Fitting a minibinder to 3-dehydroquinate dehydratase

The surface this binder covers on 3-dehydroquinate dehydratase from Sulfurovum sp. is made up of an exposed strand edge, a largely hydrophobic loop and the face of a neighbouring helix. The 69-residue minibinder pairs its third strand with that edge and rests two helices alongside. All structures and binding effects here come from computation, not from measurement.

Target sequence: MKIVVIQGPNLNMLGIREQNIYGPMKLEDIHKQMKGFAEQNKLEIEFFQSNLEGEIVDRIQECIGDADGIIINPAAYTHTSIAIRDAIAAVQLPTLEVHLSNIHQREEFRHKSLIAPVCAGQIVGMGPFGYHLAMVGMTQILSEVAAMREQQAKAQAAAQQK

Starting binder: HGLKIRIIFKDDDGKEIARKIAESEDDKNDAIITMKVSEKQPLSFSSLIKALGNAEELVKMYKEWYDSQ

Each candidate is compared with the baseline, the best design so far. Residues belong to the binder unless marked as the target's.

Does M61Q, which replaces a second-helix methionine lying against target F129, give better affinity than the baseline has?

Result: No, predicted affinity is about equal, and the baseline stays. Glutamine only grazes target F129, suggesting that the methionine contact contributes little.

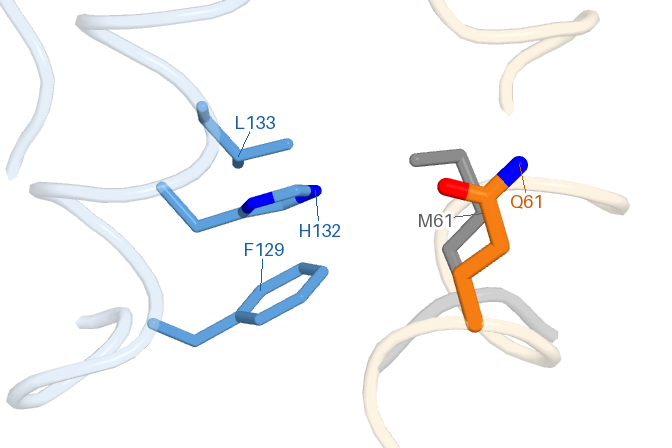
M61Q beside target F129, H132 and L133, with the old side chain gray, the new one orange and target residues blue. In every panel, a dashed line is a polar contact in that particular model; some don't hold up in repeat predictions, and the text doesn't count them.

How would S47H, at a first-helix serine that touches and hydrogen-bonds to target E144, change engagement with the target?

Result: Modelled engagement is essentially unchanged, and serine stays. Histidine hydrogen-bonds to target Q140 and E144, but such bonds may gain little over bonds to water.

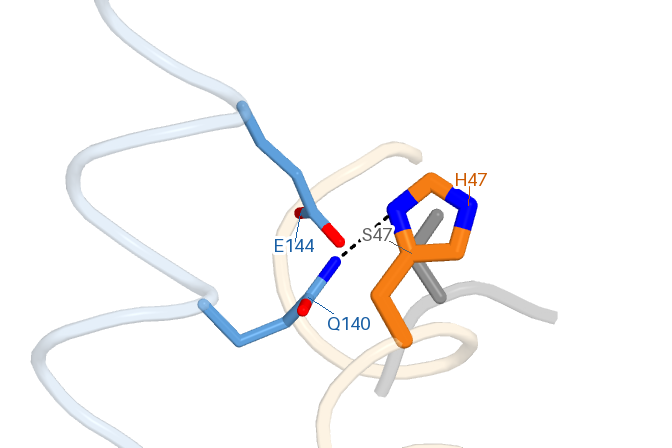
S47H with target Q140 and E144.

In the third strand, D30 makes a backbone hydrogen bond to target N102, A31 sits against target G125 and M126, and I32 pairs with target V124. In the second helix, L58 touches target L133. If D30L, A31W, I32L and L58Y were the only differences, would binding remain the same?

Result: No, predicted binding falls sharply, and the changes are dropped. The binder cannot be placed reliably. Tryptophan may crowd the target's loop, though any of the changes could contribute.

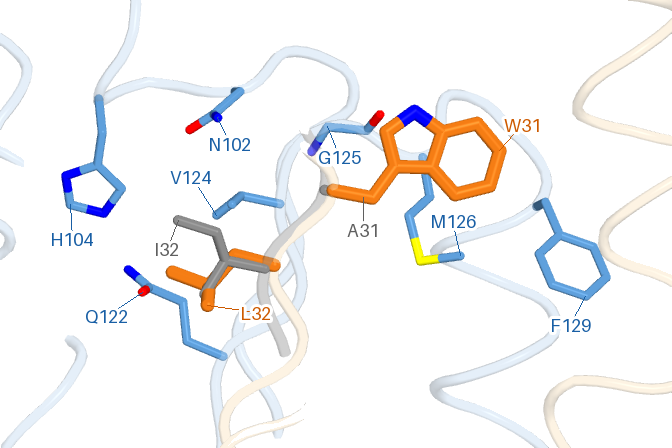
I32L and A31W near target N102, V124, G125 and M126.

Would you expect K36F, S44R, S47H and Y66Q to destabilise the complex? Third-strand K36 hydrogen-bonds to the backbone of target P117 and pairs with target A120. In the helices, S44 grazes target E144, S47 bonds to it, and Y66 has no lasting contact.

Result: Yes, the complex is predicted to be slightly destabilised, so the baseline holds. F36 keeps the backbone pairing but loses the bond to target P117, one possible cause. R44 makes a backbone hydrogen bond to target E144, H47 bonds to target Q140, and Q66 stays unengaged.

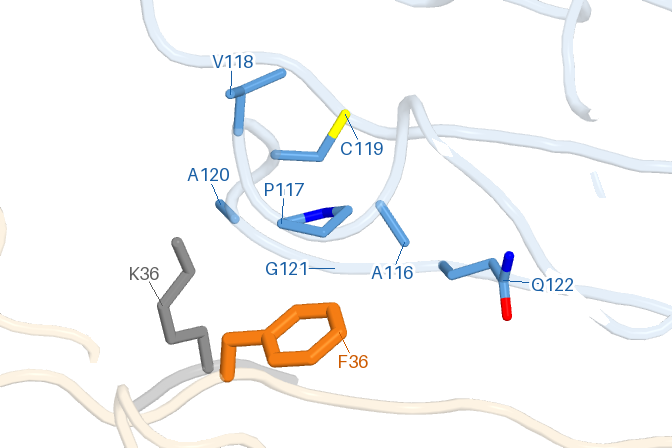
K36F beside target A116, P117, A120 and G121.

What does S47A, which removes the hydroxyl from the serine bonded to target E144, do to recognition of the target?

Result: Predicted recognition looks essentially the same, and the change is not kept. Alanine rests against target Q140 and E144, so the hydrogen bond appears dispensable.

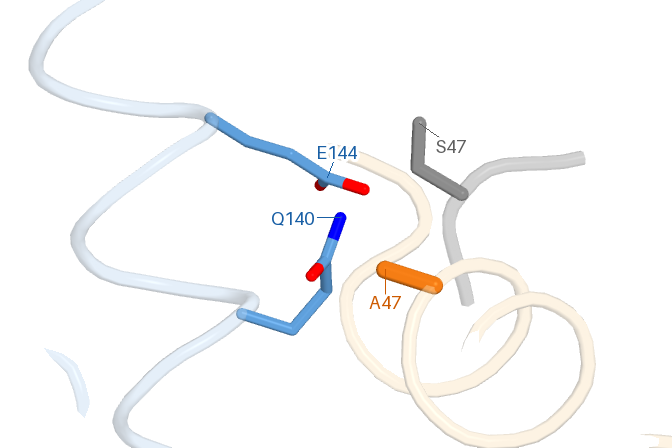
S47A with target Q140 and E144.

Does I5Y, at a first-strand isoleucine touching target M126, improve affinity?

Result: No, predicted affinity is poorer, and isoleucine stays. No dependable bound arrangement emerges; the ring is perhaps too large for the space beside target M126.

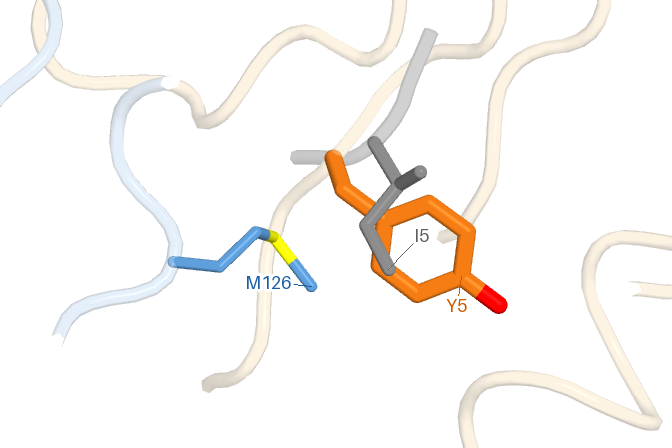
I5Y next to target M126.

How would I5L and A31G together change engagement? Both original residues contact target M126, and A31 also meets target G125.

Result: They greatly strengthen modelled engagement, and this candidate becomes the baseline. L5 still contacts target M126, while G31 only brushes the target. D30 gains a hydrogen bond to target Q105, and Y66 reaches target P128 and the backbone of target M126. Losing the alanine methyl may let the binder settle closer, but the two changes cannot be separated.

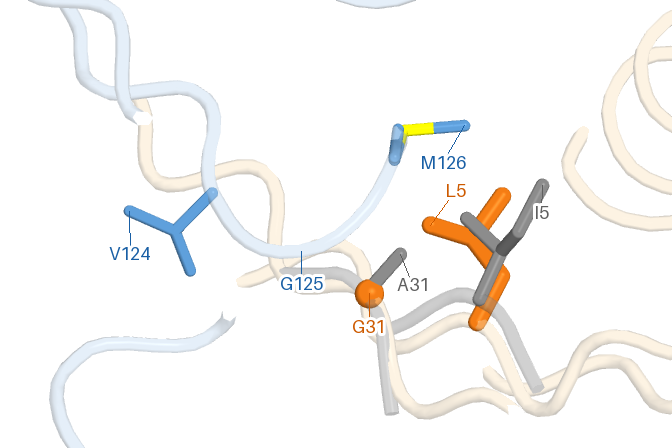
A31G and I5L with target V124, G125 and M126.

S47 now touches target Q140 as well as bonding to target E144. If S47Y were the only difference, would binding remain the same?

Result: Yes, predicted binding stays about the same, as does the choice of baseline. Tyrosine leans on target E144 without the hydrogen bond, again suggesting a tolerant position.

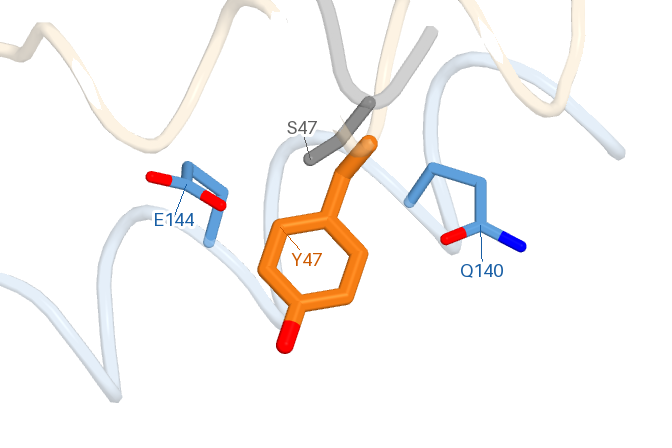
S47Y with target Q140 and E144.

Would you expect K36W and Y62L to destabilise the complex? K36 bonds to the backbone of target P117 and A120, while second-helix Y62 covers target M126 and F129.

Result: Yes, the modelled complex is strongly destabilised, and both changes are dropped. The binder's placement becomes uncertain. Losing the lysine's bond, adding bulk there or removing the tyrosine ring could each be responsible.

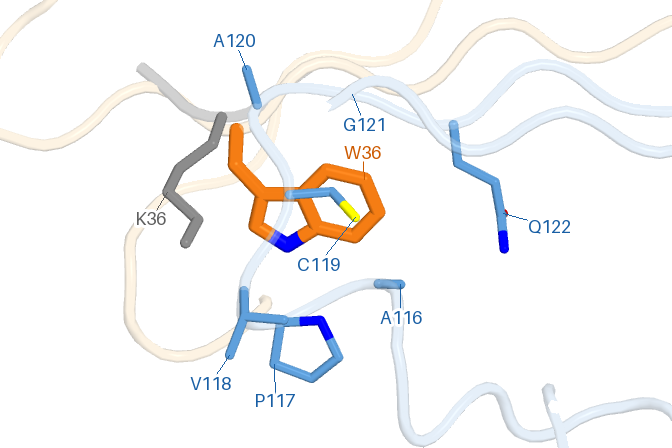
K36W beside target P117, A120 and G121.

What is the effect on recognition of S44V, at the first-helix serine that only skims target E144?

Result: Predicted recognition improves greatly, and S44V joins the baseline. Valine packs against target I141, and neighbouring L43 gains contact with target V145 and M148. A small nonpolar side chain probably suits this greasy stretch of helix better than a hydroxyl does.

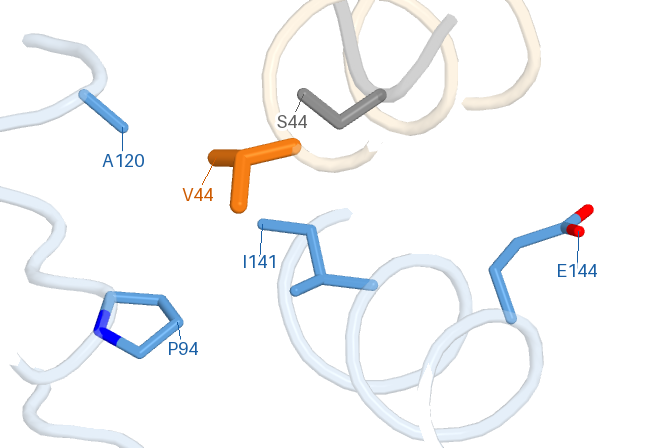
S44V among target P94, A120, I141 and E144.

Do D30E, S47A, M61Q and W65Y give better affinity? At this point D30 bonds to target N102 and Q105, S47 touches target Q140 and I141, M61 meets target F129, and second-helix W65 lies on target P128 and F129.

Result: Yes, predicted affinity is slightly better, and all four are carried forward. E30 and Q61 keep the existing contacts, A47 adds target E144, and Y65 adds a hydrogen bond to target Q33. Nearby Y66 bonds to the backbone of target F129. No single change can claim the gain.

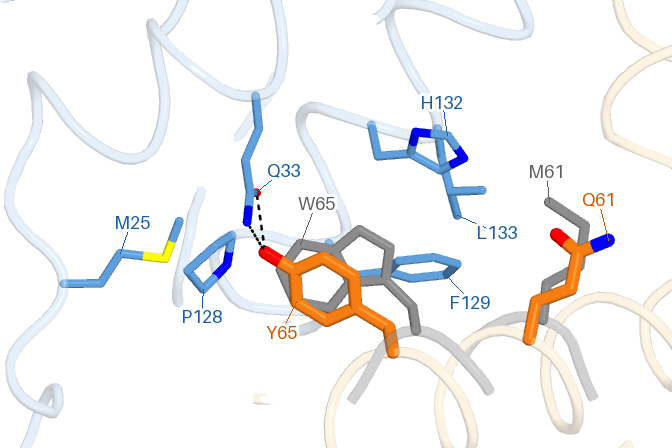
W65Y and M61Q near target Q33, P128 and F129.

How would D27A and M35I change engagement? Loop residue D27 has no persistent target contact, and third-strand M35 hardly reaches target A120 and G121.

Result: They leave computed engagement about unchanged and are not kept. Neither replacement makes more contact than its predecessor, which probably explains the indifference.

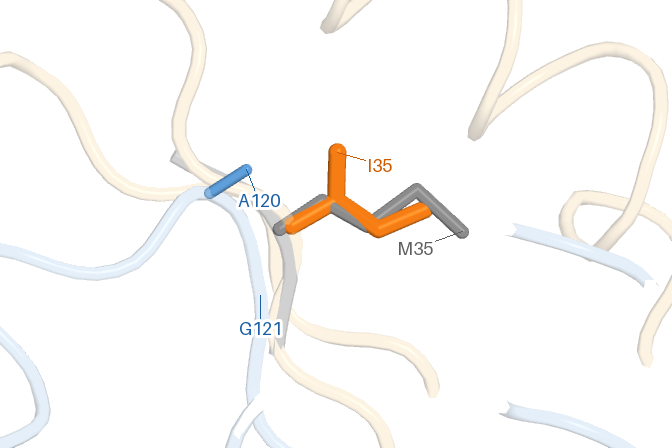
M35I with target A120 and G121.

L5 touches target M126, and K36 still bonds to target P117 and A120. With only L5W and K36W changed, would binding remain the same?

Result: No, predicted binding drops steeply, and the baseline stands. W5 spreads across target M126, F129 and L133, while L58 loses its contact with target L133. W36 touches target A116, G121 and Q122 and keeps the backbone pairing, but lacks the bond to target P117. Either ring may cost more than its new contacts repay.

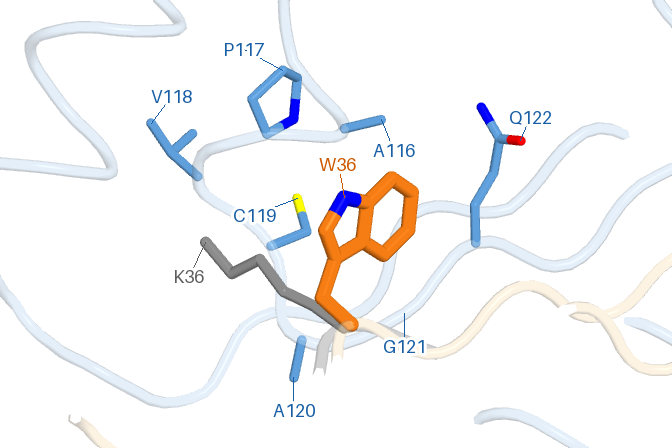
K36W beside target A116, P117, G121 and Q122.

Would you expect I32T and Y65W to destabilise the complex? I32 pairs with and leans on target V124, while Y65 bonds to target Q33 and covers target P128 and F129.

Result: No, predicted stability stays about the same, and the baseline is retained. T32 keeps the backbone pairing without the packing, and W65 keeps target P128 and F129 without the hydrogen bond. The surviving contacts may be the more important ones.

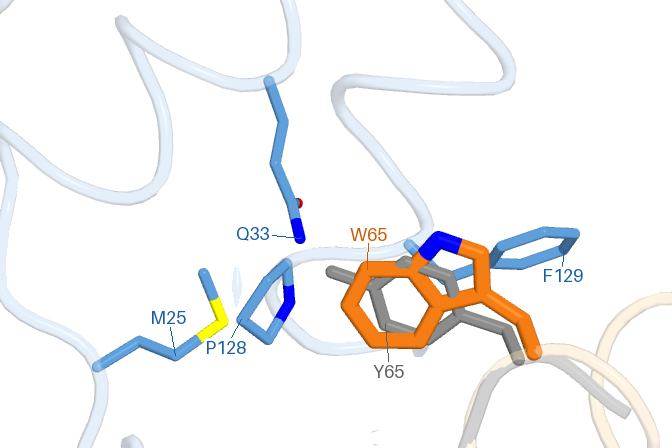
Y65W with target M25, Q33, P128 and F129.

How does Y65W alone, replacing the tyrosine bonded to target Q33, affect recognition?

Result: Modelled recognition looks essentially the same, and tyrosine stays. Tryptophan lies against target M25, P128 and F129, suggesting that either aromatic ring serves here.

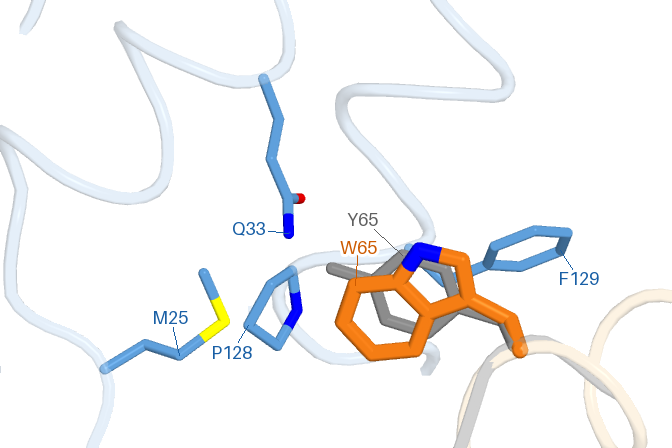
Y65W near target M25, Q33, P128 and F129.

The best design overall carries I5L, D30E, A31G, S44V, S47A, M61Q and W65Y. It is predicted to bind far better than the start, with a confidently modelled interface.

Final binder: HGLKLRIIFKDDDGKEIARKIAESEDDKNEGIITMKVSEKQPLVFSALIKALGNAEELVKQYKEYYDSQ

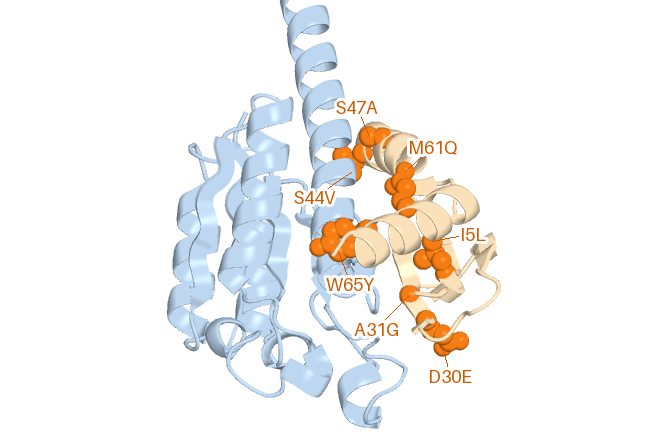
The whole final complex, with the target pale blue, the binder pale orange and side chains that differ from the start as orange spheres.

Against this target, the predictions favor a strand whose backbone at positions 32, 34 and 36 pairs with target V124, Q122 and A120. Around target G125 and M126, they favor leucine at 5 together with glycine at 31, with I33 packing alongside. On the target's helix they favor nonpolar side chains: valine at 44 against target I141 is the clearest single gain, and L43, L48, L52 and L58 extend that surface. Aromatic residues at 62, 65 and 66 cover the region around target P128 and F129, with either tyrosine or tryptophan acceptable at 65.

Positions 27, 35, 47 and 61 tolerate the replacements tried, and an extra hydrogen bond at 47 brings no clear predicted benefit. The predictions favor keeping lysine at 36, within reach of the target's P117 backbone, and avoiding aromatic bulk at 5, 31 and 36. Every candidate with a ring at one of those positions fares worse, although only position 5 is tested alone.